Researcher: The target is small ribosomal subunit protein uS10 from Dictyostelium discoideum: MSMNPIKKTEETVAAPAVNKISITLTSRNPKSLEKVCADIITLAKNKKVKAKGPIRIPNKVLKITTRKSPCGEGTNTWDRFEMRIHKRVIHILSTQDFVKEMNTISIEAGVDVEVIMDKKEAKN

The starting design is a 93-residue minibinder: DDEWAKLSMYDRNRLFLERPGPRRLVDEFIREMREALDRGLSAEEIRRINRRIVREMGAVAEPKEATAFRYVREWMRDVAQRVIEAVERRRAQ

This is the structural model for those sequences.
């Protein structure tokens, strides 16, 4: 029996397929949007998953312009109506299991969540 | 439909509002809200108008447009509330 003090080198991680996950959140209500973003970030921290964001994407404003009266002349200035759509993006480095865990988050009404995984990364 | 799923939320809303049916209903909604403000309609009358147009828009919305319709419905509710408050402010003068 020989004793050999061999250095152990670990941290050879057989990486499960870690993906770059981009979570896009949109809503008309910025308060609801911020709450859902915070919940996702908290989930990522609890799972010890790298997360970047929420990144605020500049708002797009949908202009809703009504036509003037049928004659269209002599009209005073009329208001333009607008719909503001708020958007945030969170980037997460994790497996697809994180997306499954996101199903436990209570998403407030009016918030839309779209998840995009890495696409065509290594193939030439 | 793959093409619809690729669209941003902004584009889905824009395309929904460019369709003649939803477009005419939004134009009608704006006309009704302007008239409600000018005539000083009550909050319940204004809400009734909003509910009617939302129902009519729901009847012409296609299933794939459900999210865009929801955005517009919520926007209309916010506009109607703003008109209600403006009428009430005028009465308080």
């Amino acid at each position: 029996m020989s004793m050999n003090p061999i250095k152990k080198t670990e941290e050879t991680v057989a990486a499960p397929a870690v993906n770059k996950i981009s979570i896009t959140l949109t809503s008309r209500n910025p308060k609801s949007l911020e709450k859902v973003c915070a919940d996702i970030i908290t989930l990522a921290k609890n799972k010890k998953v790298k997360a970047k964001g929420p990144i605020r994407i500049p708002n797009k404003v949908l202009k809703i312009t009504t036509r003037k009266s049928p004659c269209g002349e002599g009209t005073n200035t009329w208001d333009r109506f607008e719909m503001r759509i708020h958007k945030r993006v969170i980037h997460i480095l994790s497996t697809q299991d994180f997306v499954k865990e996101m199903n436990t988050i209570s998403i407030e009404a009016g918030v839309d969540v779209e998840v995009i995984m890495d696409k065509k990364e290594a193939k030439n | 439909d793959d093409e619809w799923a690729k669209l941003s939320m902004y584009d889905r809303n824009r395309l929904f509002l460019e369709r003649p049916g939803p477009r005419r209903l939004v134009d009608e909604f704006i006309r009704e809200m302007r008239e409600a403000l000018d005539r000083g309609l009550s909050a319940e009358e204004i809400r009734r108008i909003n509910r009617r147009i939302v129902r009519e828009m729901g009847a012409v919305a296609e299933p794939k447009e459900a999210t865009a319709f929801r955005y517009v419905r919520e926007w209309m509710r916010d506009v109607a509330q703003r008109v209600i408050e403006a009428v009430e402010r005028r009465r308080a003068q």

How does it sit?

Modeller: Its helices 2, 3 and 5 lie against the target's strands and loops. Binder Y10, Y71 and W75 cover a largely hydrophobic surface including target L62, I64, F81, M83 and I85. Binder R12, R70 and D78 form salt bridges with target E114, D112 and R28, respectively. All structures and binding effects here are computed, not measured.

Researcher: Binder Y10 rests against target K60, L62 and I85. Is binding preserved, improved or reduced following Y to M at position 10?

Modeller: Reduced, in the prediction, with no reliable pose. Methionine probably covers that patch less well than tyrosine's flat ring.

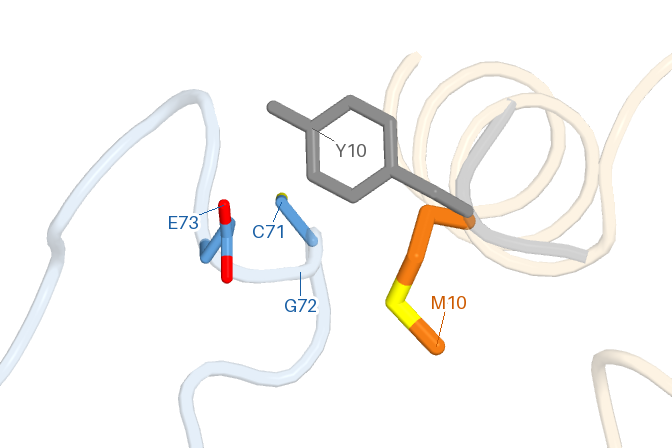
Y to M at position 10, old binder overlaid on the new pose, with the old side chain gray, the new orange, and target C71, G72 and E73 blue. Only one of the repeated predictions is pictured each time, with dashes for its possible hydrogen bonds; some don't hold up in repeat predictions, and the text doesn't count them.

Researcher: Binder M9 touches target T26 and D112, R70 pairs with D112, and Y71 hydrogen-bonds to both. Should I worry about M to K at 9, R to T at 70 and Y to Q at 71?

Modeller: Yes, binding is predicted to worsen. Placement becomes uncertain, perhaps because several contacts around target D112 are disturbed together.

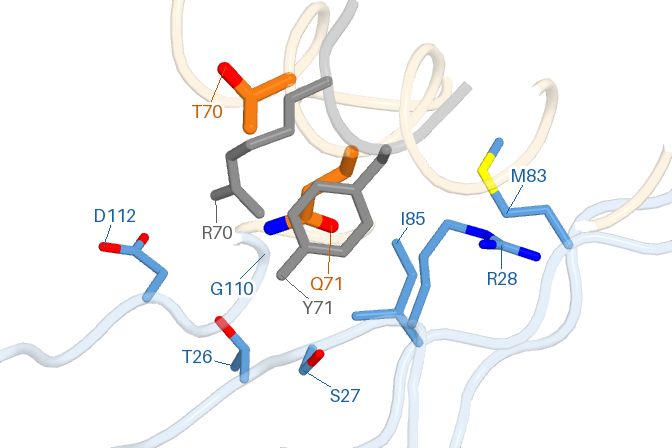
Y to Q at 71 and R to T at 70, with target T26, R28 and D112.

Researcher: Binder R12 pairs with target E114, and binder D27 grazes target T65 and T66. Binder W75 contacts target I64, F81 and M83 and hydrogen-bonds to E82's backbone. What's the effect of R to Y at 12, D to N at 27 and W to H at 75?

Modeller: Negative for predicted binding, and no clear pose emerges. Losing the salt bridge or shrinking the ring could each contribute.

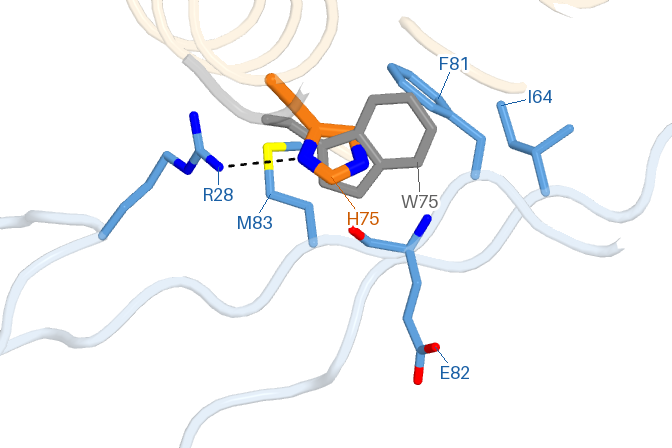
W to H at 75, with target I64, F81, E82 and M83.

Researcher: Binder V26 brushes target I64, and binder R34 leans on target W78. How does binding fare with V to W at 26, R to H at 34 and W to Q at 75?

Modeller: It is predicted to fall, without a dependable pose. Glutamine may lack the hydrophobic surface needed at 75, though that mutation isn't isolated.

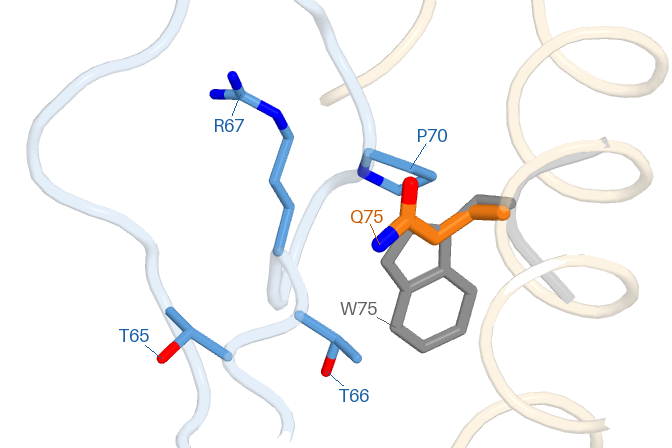
W to Q at 75, old binder overlaid on the new pose, with target T65, T66, R67 and P70.

Researcher: Binder I30 touches target F81, binder D38 has no steady contact, and binder Y71 hydrogen-bonds to the target. Are I to L at 30, D to E at 38 and Y to F at 71 cause for concern?

Modeller: Yes, modelled binding weakens. The pose is too uncertain for contacts to explain why these conservative mutations hurt.

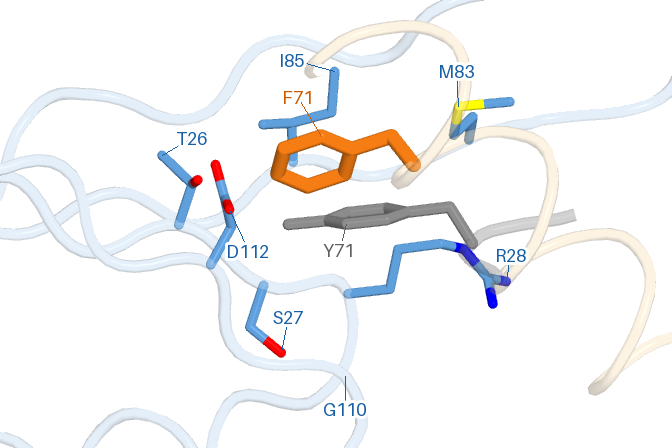
Y to F at 71, with target T26, I85 and D112.

Researcher: Binder V79 also touches target F81. What's the predicted effect of V to F at position 79?

Modeller: Positive, and this variant becomes the parent sequence. F79 still meets target F81, plausibly filling the space better with its larger ring. Elsewhere, binder R23 gains a hydrogen bond to target T65's backbone, binder R34 a salt bridge to target D79, and binder W75 contact with target R28.

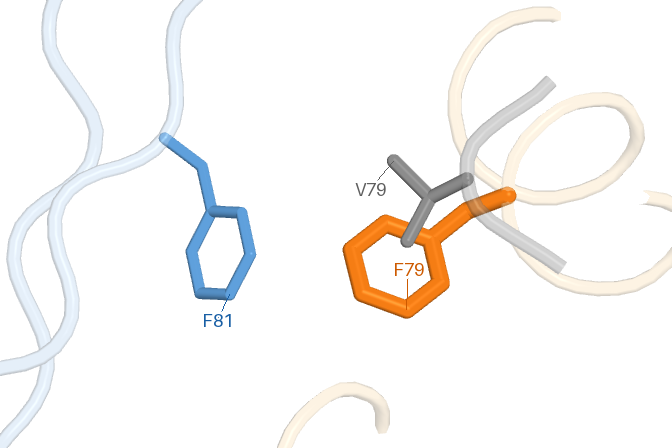
V to F at 79, with target F81.

Researcher: Binder Y10 covers target L62, while binder R70 and Y71 engage target D112. Is binding preserved, improved or reduced by Y to D at 10, R to H at 70 and Y to L at 71?

Modeller: Greatly reduced, by prediction, with no trustworthy placement. Removing two rings and putting a charge by a hydrophobic patch are plausible causes.

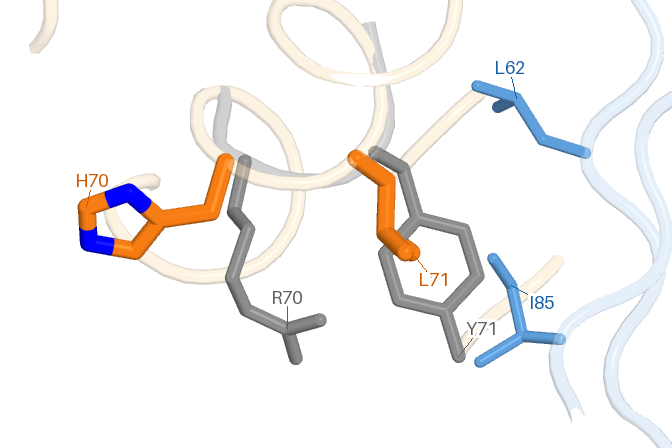
Y to L at 71 and R to H at 70, old binder overlaid on the new pose, with target L62 and I85.

Researcher: Binder V26 only skims target I64, binder P63 has no steady partner, and binder Y71 bonds to target T26 and D112. Should I worry about V to L at 26, P to E at 63 and Y to F at 71?

Modeller: No, they are predicted to enhance binding, and all enter the parent sequence. The longer L26 settles against target I64, while binder E63 makes no steady contact. F71 keeps its packing without the hydrogen bonds, suggesting those are dispensable here. Target I85 trades binder Y10 for M9. Better packing at 26 may help, but no mutation earns sole credit.

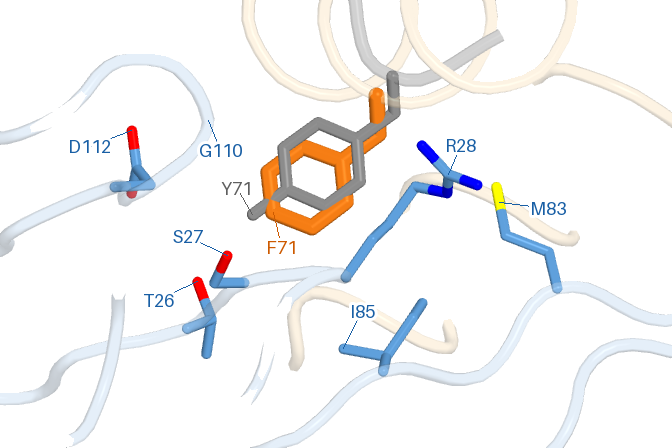
Y to F at 71, with target T26, S27, R28, I85 and D112.

Researcher: Binder M9 now touches target T26, I85 and D112, binder Y10 spans target K60 to L62, and binder R23 bonds to target T65. What's the effect of M to N at 9, Y to V at 10 and R to Q at 23?

Modeller: Strongly negative for computed binding. No settled pose appears, possibly because the smaller side chains strip packing surface from helix 2.

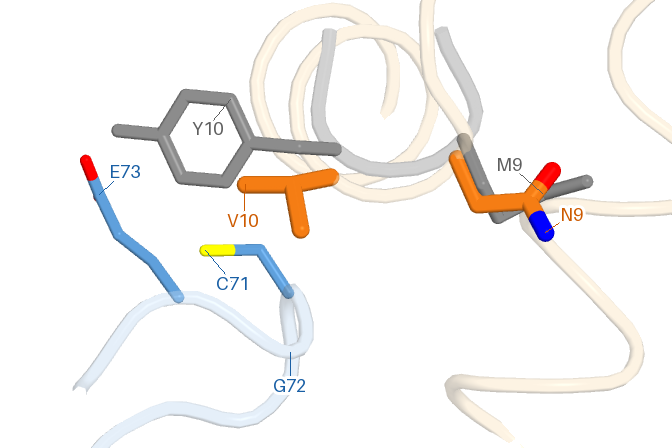
Y to V at 10 and M to N at 9, old binder overlaid on the new pose, with target C71, G72 and E73.

Researcher: Binder F71 shares M9's target partners and also touches target S27 and R28. Does binding hold, rise or fall with M to K at 9, Y to I at 10 and F to Q at 71?

Modeller: It is predicted to fall sharply, leaving the pose unresolved. Losing both rings probably removes important packing.

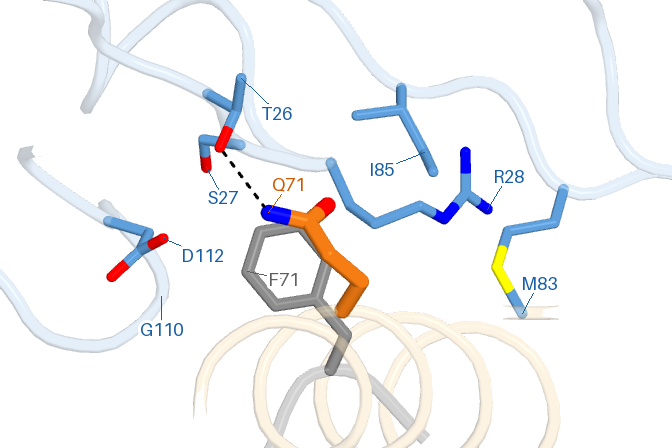
F to Q at 71, with target T26, R28, I85 and D112.

Researcher: Binder Y10 lies along target L62, and binder R34 and R70 pair with target D79 and D112. Should Y to W at 10, R to W at 34 and R to S at 70 worry me?

Modeller: Yes, binding is predicted to worsen greatly, with no convincing pose. Neither salt bridge can survive, and tryptophan may fit poorly at 10, but these effects can't be separated.

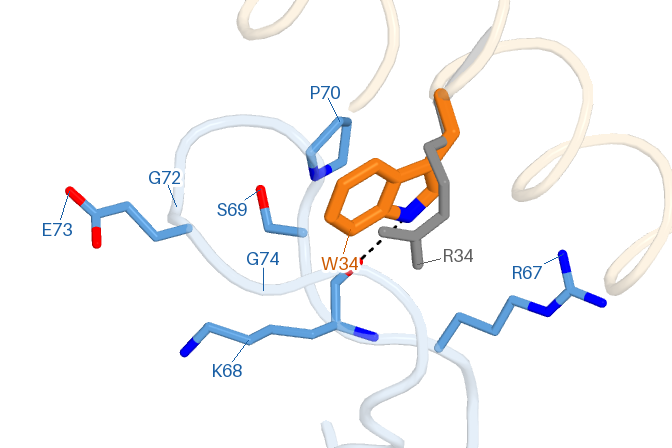
R to W at 34, old binder overlaid on the new pose, with target R67, K68, S69 and P70.

Researcher: Binder N13 touches target M83 and I85, binder I30 meets target T66 and F81, and binder F71 sits by target D112. What's the effect of N to I at 13, I to Y at 30 and F to W at 71?

Modeller: Positive for predicted binding, so all join the parent sequence. I13 meets target L62, a hydrophobic match. Y30 adds target D79 and R80, hydrogen-bonding to the backbone of R80 and F81. W71 reaches target M83 and restores a hydrogen bond to D112, as its large ring carries a donor. Any of these could contribute.

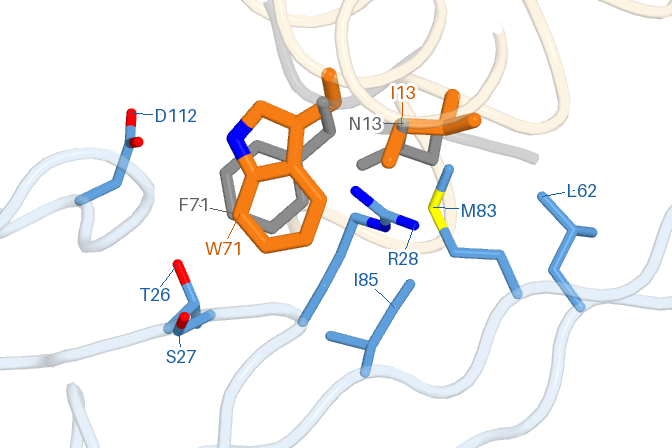
F to W at 71 and N to I at 13, with target L62, M83, I85 and D112.

Researcher: Binder D27 grazes target T66 and R67, and binder Y30 makes those backbone bonds. Is binding preserved, improved or reduced following D to L at 27 and Y to L at 30?

Modeller: Improved, in the prediction, and both are carried forward. Both leucines contact target T66, and L30 keeps target R80, while binder R82 and A86 gain target W78. The backbone bonds from binder positions 23 and 30 disappear, so the new packing may outweigh them.

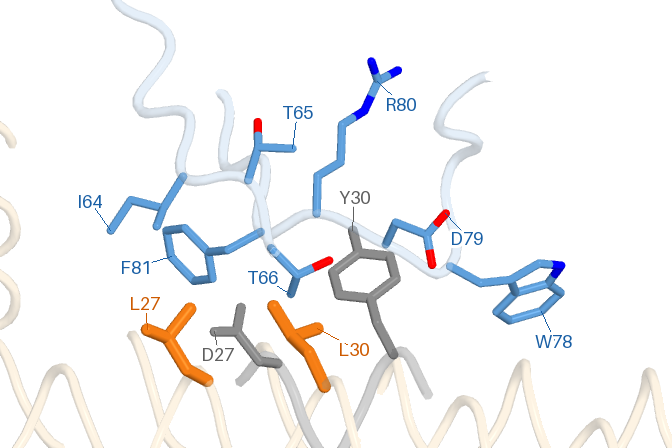
Y to L at 30 and D to L at 27, with target T66, W78 and R80.

Researcher: Binder L37 rests on target W78, and binder V72 scarcely reaches target M83. Should I be concerned about L to Y at 37 and V to F at 72?

Modeller: Yes, predicted binding is far worse. Y37 keeps target W78 and binder F72 meets target F81, but binder M9, I13 and R82 each lose contact with a partner. Binder R23 and R34 also approach target K68 and R67. The added bulk may shift the binder, bringing positive charges together.

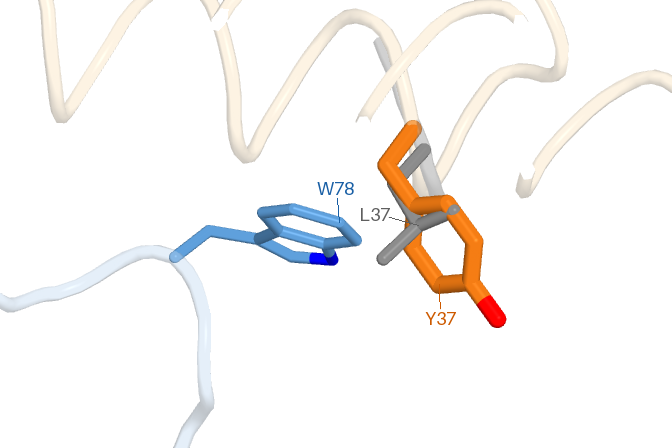
L to Y at 37, with target W78.

Researcher: Binder L17 touches target I64 and F81, binder E74 skims target R28 and G110, and binder W75 covers target R28, F81 and M83. What's the effect of L to G at 17, E to N at 74 and W to Y at 75?

Modeller: Strongly negative for modelled binding, with no reliable placement. Glycine removes a side chain and may loosen helix 2, while tyrosine may not reproduce tryptophan's fit.

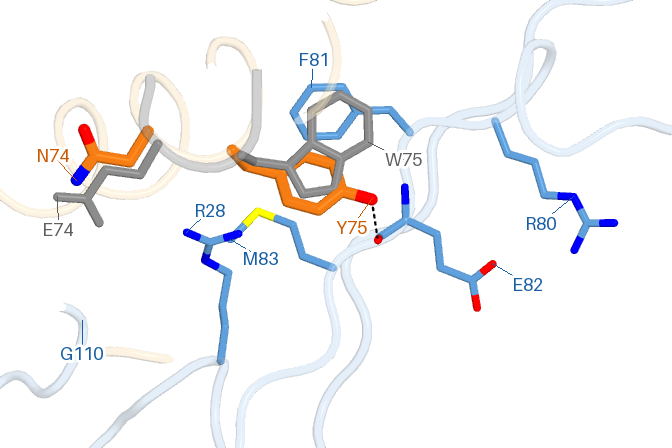
W to Y at 75 and E to N at 74, with target R28, F81, E82 and M83.

Researcher: Which design is best overall?

Modeller: The one carrying I13, L26, L27, L30, E63, W71 and F79. It has a confidently modelled interface and is predicted to bind far better than the start: DDEWAKLSMYDRIRLFLERPGPRRLLLEFLREMREALDRGLSAEEIRRINRRIVREMGAVAEEKEATAFRWVREWMRDFAQRVIEAVERRRAQ

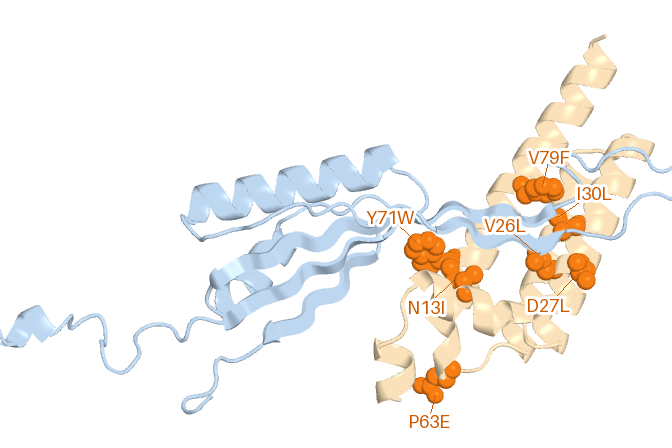
The final complex, target pale blue and binder pale orange, with side chains that differ from the start as orange spheres.

Researcher: What does this target want from a binder?

Modeller: The predictions favor an aromatic core: Y10 on target K60, L62 and I85; W71 between target T26, M83 and D112; and W75 on target R28, F81 and M83. Phenylalanine at 79, the only gain shown by a lone mutation, ends up on target W78, alongside binder L37, R82, V83 and A86.

Around that core, they favor aliphatic side chains at binder 13, 17, 26, 27 and 30, covering target L62, I64, T66 and F81. Binder R12, R34, R70 and D78 supply opposite charges to target E114, D79, D112 and R28.

They disfavor variants that replace Y10 or W75, put a nonaromatic residue at 71, or enlarge 37 and 72 together. Of those warnings, only the one for Y10 has support from a mutation made alone.